The target was ribosome-recycling factor from the Parcubacteria group.

Target sequence: MIDFIAEEKEFKNILSKFEGELKKIRTGRASSVVLESIMVDSYGTLTPLMHVAALSSPDPKSIIVRPWDRTILPAIEQALEKANLGVSIISEKDQVRVVFPALTEERRKEFVKIVGKQAEEARIKTRRRRDEIWKTIQEEERSKLISENQKFSQKEKMEHMAEEINKKIEEMTEKKEKEIMTI

Starting minibinder sequence: SGYADESVLAMLKKKADEAEPEARPIIQRLYRRFKADVEAGGKTPKEKLQSFVYLMISTIKNGNGDFDTKVKVHAIFKGAFFEYKRLLSQ

Predicted complex (target, then binder):
């Protein structure tokens, strides 16, 4: 007898692993997460940037760093330059604007190809798990452990779960590809 | 020195009492955290200053309030830090 609660968890684990692989593929979009842990010399003590400034994203390519105390702006600029993130640092009166470089067209195509490969791997894992469940259902019906009606009911549940996972894989893929291709 | 600790505690308490309603909870939180840190003891003057910077910055980060409120509170905490530094260097 198939434990469909346990199988749902296994299918969702495939999605979780796929999501983790997609996060490894950076898009070139501005991300405050990249900046948050940069250590800034604040009054003689190294402190994470996120603790001494408000970080905001006015557009997909920029992060604004606005410190509570503007006298530490030089220390912030020095820490950002030292981090060597390949970003442009623009000094303004009370803030710093960090501009993230756009991906080249060739790099975008490369990343989209990698996303496609990761999506296919996730779909293969989903299909493999579905096929294993189906094999078990067929064996149980052959062994008289379940009825023919139970076999069809369990098959329908199995197919619904797999279809839902594949739909989510497609949605995540389309979203990631759009993020990569947006200038 | 215990004098420096008590002087800065008194300063923070006074600043909290004088503060606008939006700023007062943040200042009171630094007061409570700093008081606990003083009572724990066992720090050199350098370690006391480093601890104070950590406490003031983290208290503002986690505090409720808009940007302008945090700017005002930070100015108060910066003043307290430099007074602490001055007293600890005596």

Every structure and every effect on binding described here was computed rather than measured.

## Mutant 1: F82M

Phe82, in helix 4 of the binder, rested against Tyr43 in a target loop. Its replacement with methionine was predicted to be tolerated, with no real gain or loss, so the starting design remained the incumbent, the best design so far and the parent of the next mutant. Met82 made no stable contact with the target, which suggested that the original contact contributed little.

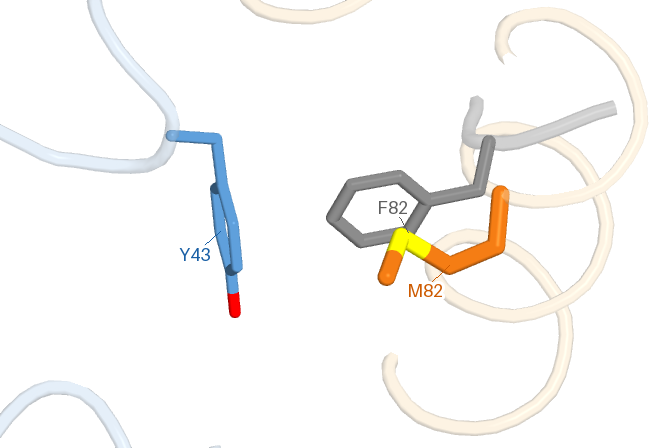
F82M beside target Tyr43, with the old side chain in gray, the new one in orange and the target in blue. The close-ups each come from a single predicted structure, whose polar contacts are dashed; a bond that most other predictions lack is treated as absent in the text.

## Mutant 2: K78H

Binder Lys78, in helix 4, lay against target Tyr43, formed a salt bridge with Asp69 and hydrogen-bonded to Thr71. Histidine here was predicted to be severely damaging, and the incumbent stood. The mutant could not be placed on the target with confidence. Shorter than lysine and mostly uncharged, histidine probably could not sustain the same polar interactions.

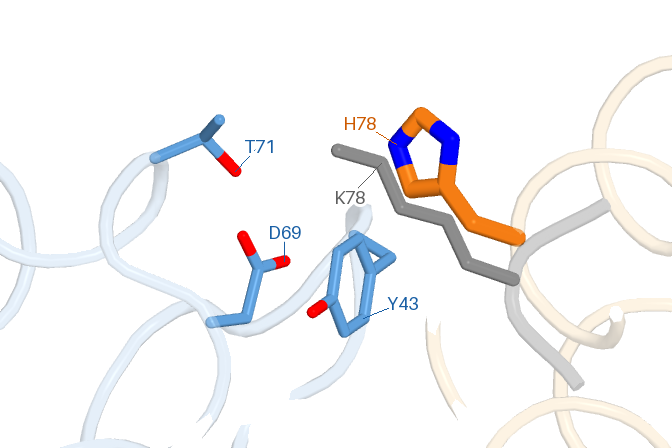
K78H with target residues Tyr43, Asp69 and Thr71.

## Mutant 3: I60V

Ile60, in binder helix 3, touched Trp68 in a target loop. Shortening it to valine was predicted to be advantageous, and this mutant became the incumbent. Val60 still met Trp68, so the contacts alone did not explain the gain. One possibility was that a side chain smaller by one carbon fitted more comfortably beside the bulky indole ring.

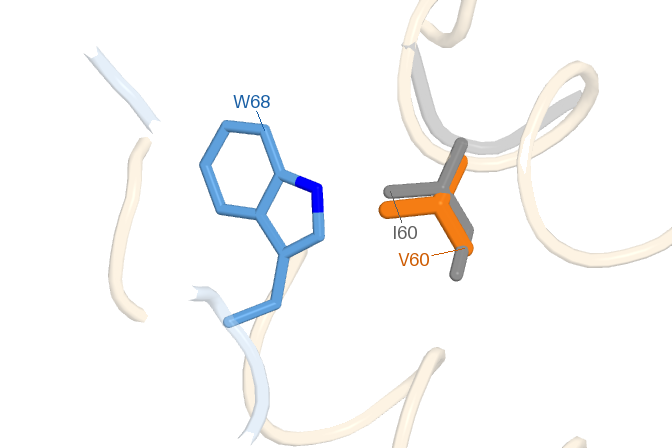
I60V next to target Trp68.

## Mutant 4: V53M

The binder's Val53, in helix 3, sat against target Tyr43 and Thr45. The prediction for methionine was damaging, and valine was retained. Met53 reached the same partners, but binder Met56 and Phe81 both lost contact with Tyr43. The longer side chain may have disturbed the way its neighbours gathered around the tyrosine.

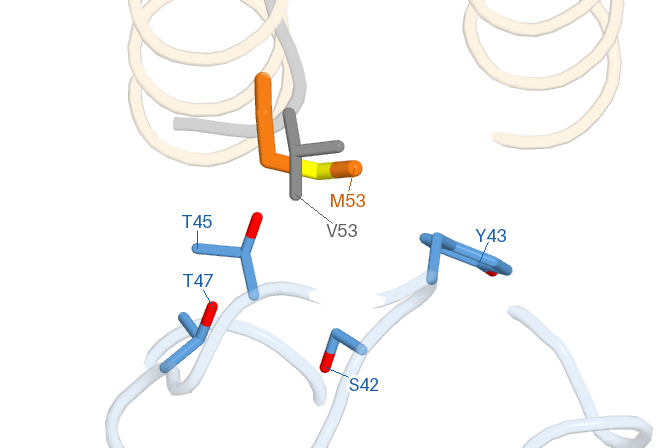
V53M among target residues Ser42, Tyr43, Thr45 and Thr47.

## Mutant 5: F82I

Isoleucine took the place of binder Phe82, whose ring had touched target Tyr43. The replacement was predicted to be tolerated and left the incumbent in place. Like methionine, Ile82 found no lasting partner on the target, strengthening the inference that packing from this position was dispensable.

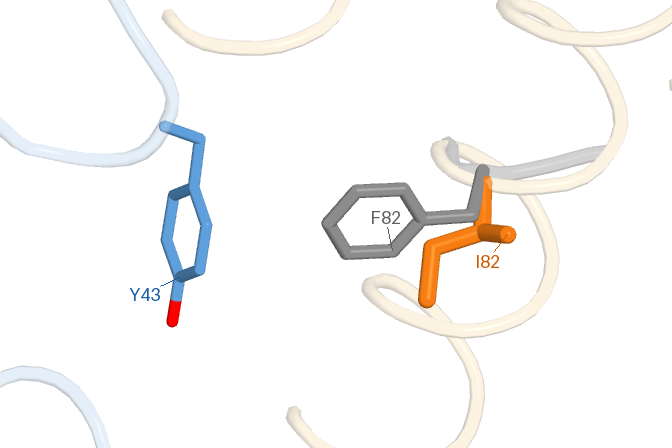
F82I near target Tyr43.

## Mutant 6: F67I

Phe67, in binder helix 4, lay across the target's strand residues Ala54, Arg66 and Pro67 and the adjoining Trp68. Exchanging it for isoleucine was predicted to be highly damaging, and the mutant was set aside. No reliable bound arrangement emerged. A compact, branched side chain probably could not cover the surface spanned by the flat aromatic ring, even though both were hydrophobic.

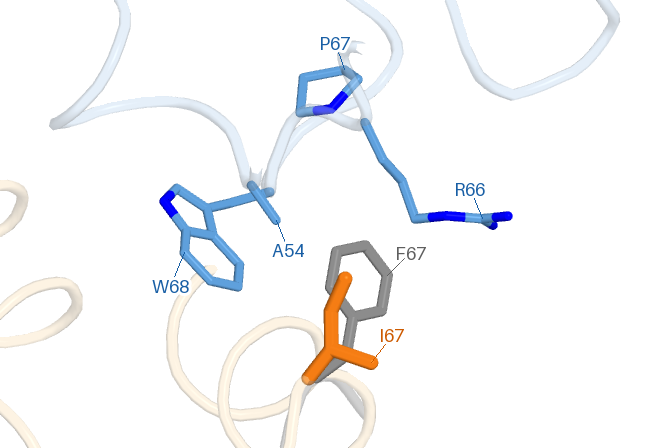
F67I with target Ala54, Arg66, Pro67 and Trp68.

## Mutant 7: F81L

Binder Phe81, another helix 4 neighbour of target Tyr43, was changed to leucine. The predicted effect was neutral, so the incumbent was kept. Leu81 maintained the contact with Tyr43, although binder Phe82 lost its own. An aliphatic side chain apparently served about as well as a ring at position 81.

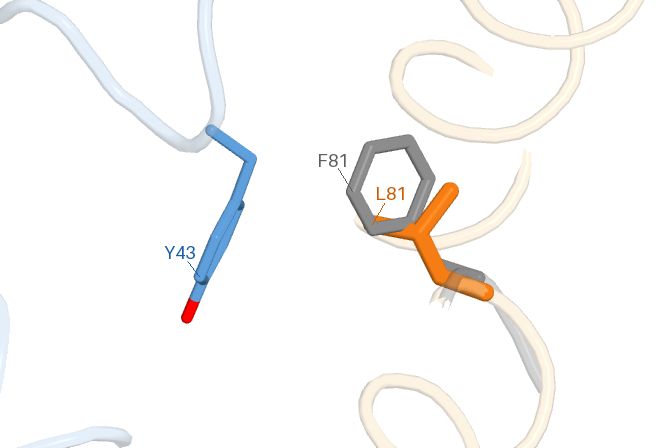
F81L beside target Tyr43.

## Mutant 8: I57H

In the incumbent, Ile57 of helix 3 contacted target Tyr43, Thr47, His51 and Val52. Histidine was predicted to be tolerated but offered no advantage and was not carried forward. His57 kept those partners and added a hydrogen bond to target Ser42. Elsewhere, binder Lys61 reached target Met50, while binder Val53 lost touch with Tyr43. The new hydrogen bond may only have repaid the cost of moving a polar ring out of water.

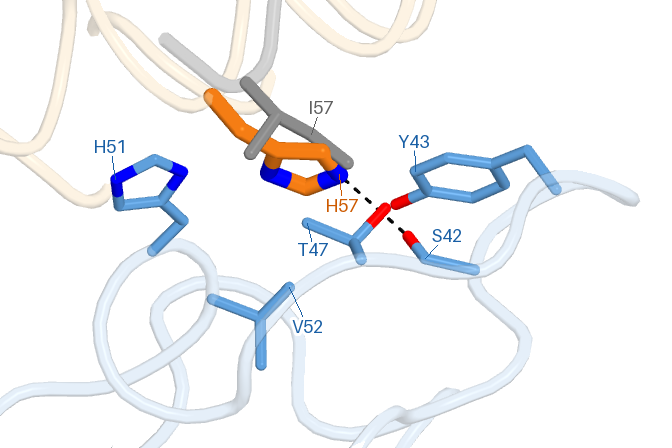
I57H among target Ser42, Tyr43, Thr47, His51 and Val52.

## Mutant 9: K78S

Serine replaced binder Lys78, which had lain along target Tyr43 and Asp69, pairing with the aspartate's charge and hydrogen-bonding to Thr71. This was predicted to be severely damaging, and lysine stayed. The modelled complex was too uncertain for its contacts to be read. Together with K78H, the result suggested that polarity alone was insufficient and that the site needed lysine's reach, its positive charge or both.

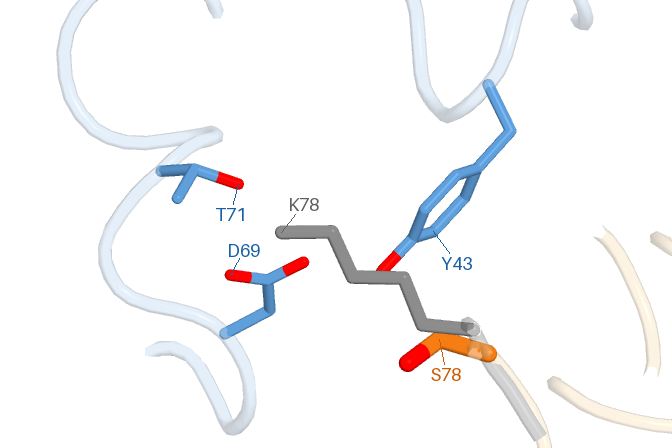
K78S with target Tyr43, Asp69 and Thr71.

## Mutant 10: I57K

Binder Ile57, set among target Tyr43, Thr47, His51 and Val52, was changed to lysine. The prediction was strongly damaging, leaving the incumbent unchanged. The binder had no trustworthy position on the target. Whereas histidine could enter this partly hydrophobic site uncharged, lysine would probably have buried a charge with no acidic partner to balance it.

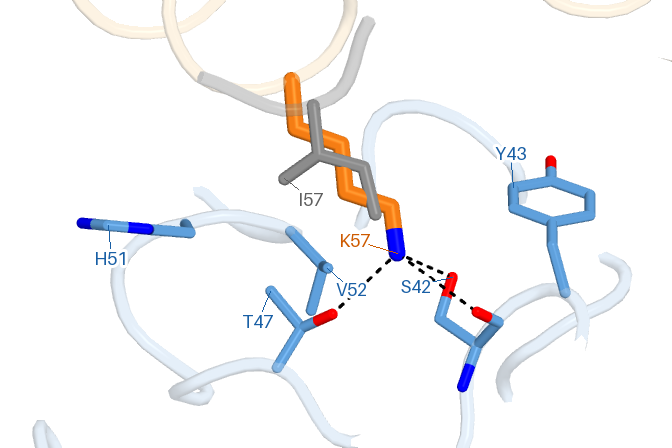
I57K with target Ser42, Tyr43, Thr47, His51 and Val52.

## Mutant 11: K61A

Lys61, in binder helix 3, leaned on His51 in a helix of the target. Trimming it to alanine was predicted to be advantageous, giving a new incumbent that carried I60V and K61A. Ala61 still touched His51, and binder Val53 gained a contact with target Ser42. A methyl group seemed sufficient here, perhaps because it avoided confining a long, charged side chain that formed no salt bridge with the target. Alanine's preference for helices may also have helped.

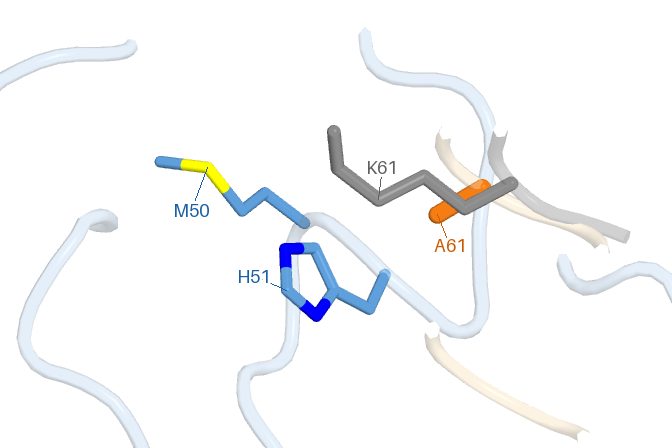
K61A near target Met50 and His51.

## Mutant 12: H74K

His74, in binder helix 4, hydrogen-bonded to target Tyr43 and nestled against Tyr43, Trp68 and Asp69. Lysine in its place was predicted to be very damaging, so histidine was retained. No dependable model of the complex resulted. Although lysine might have paired with Asp69, it probably could not reproduce a compact ring that both fitted against the aromatic residues and supplied a hydrogen bond.

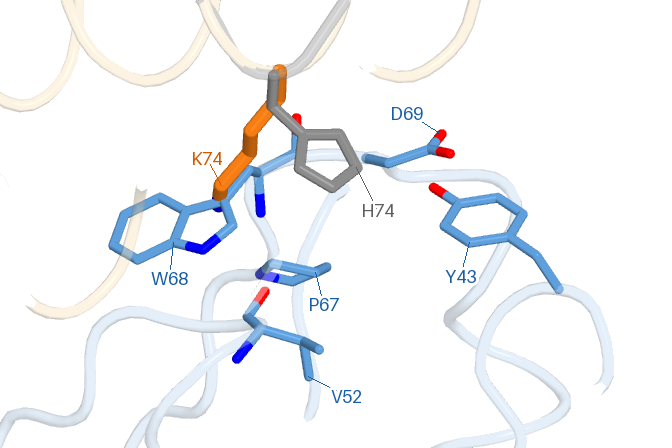
H74K, laid onto the earlier design's pose, with target Tyr43, Val52, Pro67, Trp68 and Asp69.

## Mutant 13: F67Y

Tyrosine was substituted for binder Phe67, which had covered target Ala54, Arg66, Pro67 and Trp68. Predicted to be tolerated, the replacement did not displace the incumbent. Tyr67 stayed against Ala54, Arg66 and Trp68 and hydrogen-bonded to the backbone of Pro67, while binder Val53 lost its contact with target Ser42. The contrast with F67I pointed to the aromatic ring as the important feature, with no net benefit from the hydroxyl.

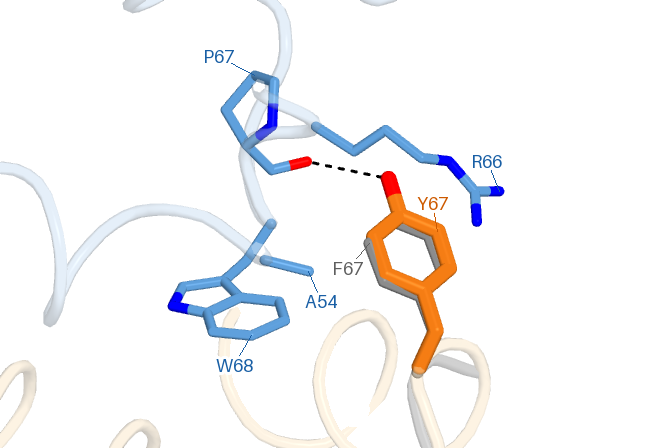
F67Y beside target Ala54, Arg66, Pro67 and Trp68.

## Mutant 14: I57F

Binder Ile57, still in contact with target Tyr43, Thr47, His51 and Val52, was changed to phenylalanine. The replacement was predicted to be advantageous and joined I60V and K61A in the incumbent.

Phe57 kept the old partners and extended to target Ser42, Trp68 and Ile72. Along the same helix, binder Gln50 now met target Thr45, and binder Ser58 met target His51. In exchange, binder Val53 lost target Ser42 and Tyr43, and binder Lys78 lost its hydrogen bond to target Thr71. A large nonpolar ring probably filled the site more completely than isoleucine, without the cost of burying histidine's polar atoms or lysine's charge.

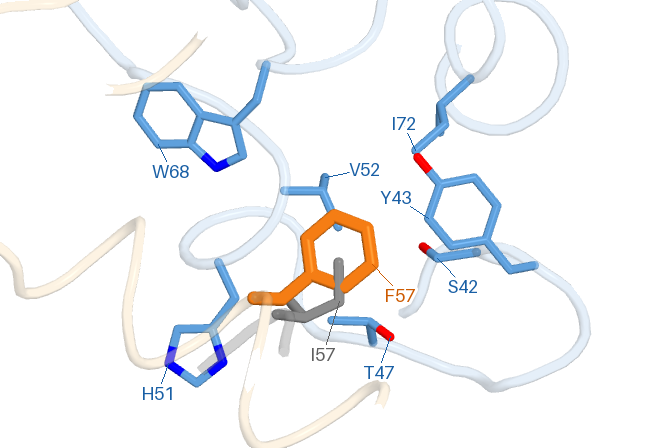
I57F among target Ser42, Tyr43, Thr47, His51, Val52, Trp68 and Ile72.

## Mutant 15: Y3E

Tyr3, in binder helix 1, had no persistent contact with the target. Glutamate there was predicted to be neutral and was not adopted. Glu3 likewise stayed clear of the target, the likely reason that so different a side chain mattered so little. A contact appeared between binder Tyr54 and target His51, without evident benefit.

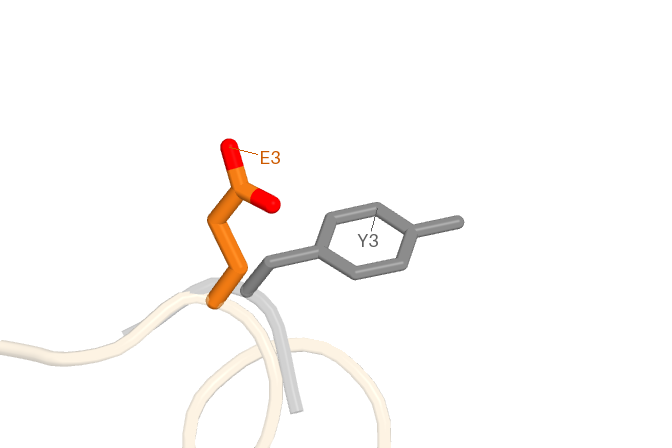
Y3E, with no target residue close enough to be drawn.

## Mutant 16: V60M

Binder Val60, which abutted target Trp68, was lengthened to methionine. The predicted effect was damaging, and the incumbent kept its valine. Met60 still touched Trp68, but binder Val71 lost that tryptophan and binder Ser58 lost target His51. Since valine had been favored over both isoleucine and methionine, space here seemed limited, with extra bulk perhaps holding nearby residues away from the target.

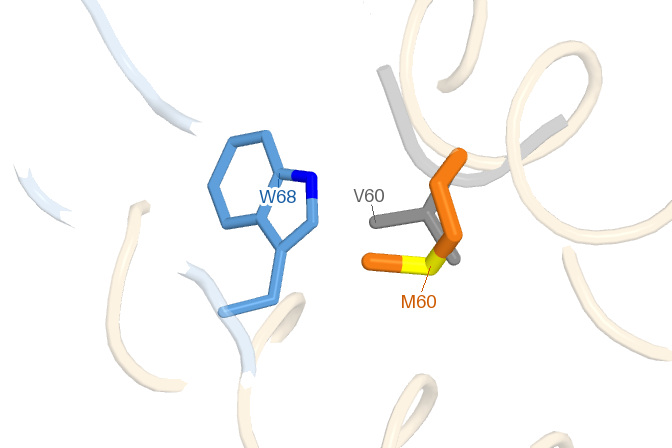
V60M next to target Trp68.

## Mutant 17: V38A

Alanine replaced Val38, a residue of binder helix 2 with no stable partner on the target. The change was predicted to be tolerated, and the incumbent stood. Ala38 did not engage the target either, so the lost bulk presumably had little influence on the binding face.

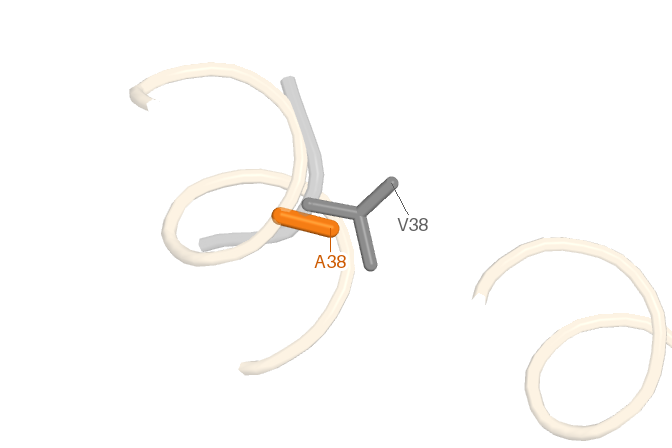
V38A, with no target residue near enough to appear.

## Mutant 18: F81M

Binder Phe81, resting on target Tyr43, was exchanged for methionine. The mutant was predicted to bind about as well as the incumbent and was not taken forward. Met81 preserved the Tyr43 contact. Binder Tyr54 gained target His51, while binder His74 and Phe82 lost their packing against target Asp69 and Tyr43, respectively. As with leucine, a nonaromatic hydrophobic side chain appeared adequate.

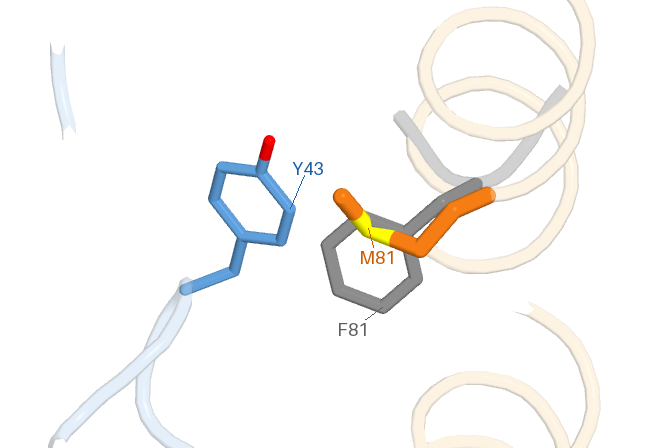
F81M beside target Tyr43.

## The resulting design

The best design overall was mutant 14, which combined I57F, V60 from the I60V replacement, and K61A, all in helix 3. It was predicted to bind far better than the starting design, and its interface was modelled with confidence.

Final sequence: SGYADESVLAMLKKKADEAEPEARPIIQRLYRRFKADVEAGGKTPKEKLQSFVYLMFSTVANGNGDFDTKVKVHAIFKGAFFEYKRLLSQ

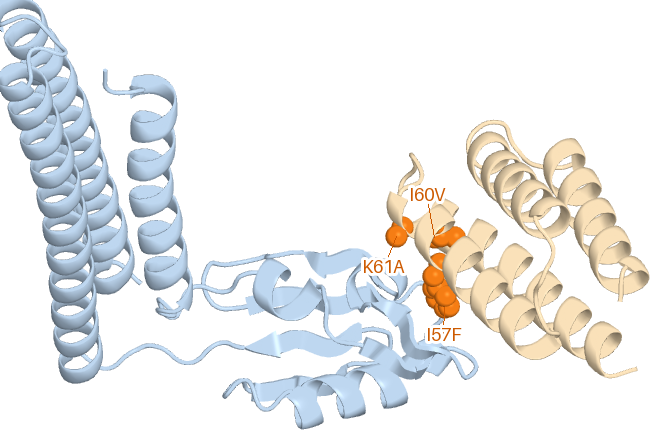
The final complex, with the target in pale blue, the binder in pale orange and the side chains that differ from the start as orange spheres.

The predictions favored a binder whose helices 3 and 4 closed around target Tyr43 and Trp68. In helix 4, three binder positions appeared to carry the interface. Position 67 called for an aromatic ring, either phenylalanine or tyrosine. Position 74 favored histidine, hydrogen-bonded to target Tyr43, and position 78 favored lysine, paired with target Asp69. Isoleucine at 67, lysine at 74, and histidine or serine at 78 each brought a large predicted loss.

In binder helix 3, the predictions favored a large nonpolar ring at position 57 with small side chains around it: valine at 53 and 60, and alanine at 61. They argued strongly against lysine at 57, and also against methionine at 53 or 60, where the longer residue kept its own contacts while other residues lost theirs. Binder positions 81 and 82 accepted the other hydrophobic residues tried, and the replacements at 3 and 38, outside the interface, made little difference. Overall, the predictions favored preserving the ring packing and polar pairings of helix 4, filling the site beside target Val52 and Trp68 with phenylalanine, and keeping the side chains around it compact.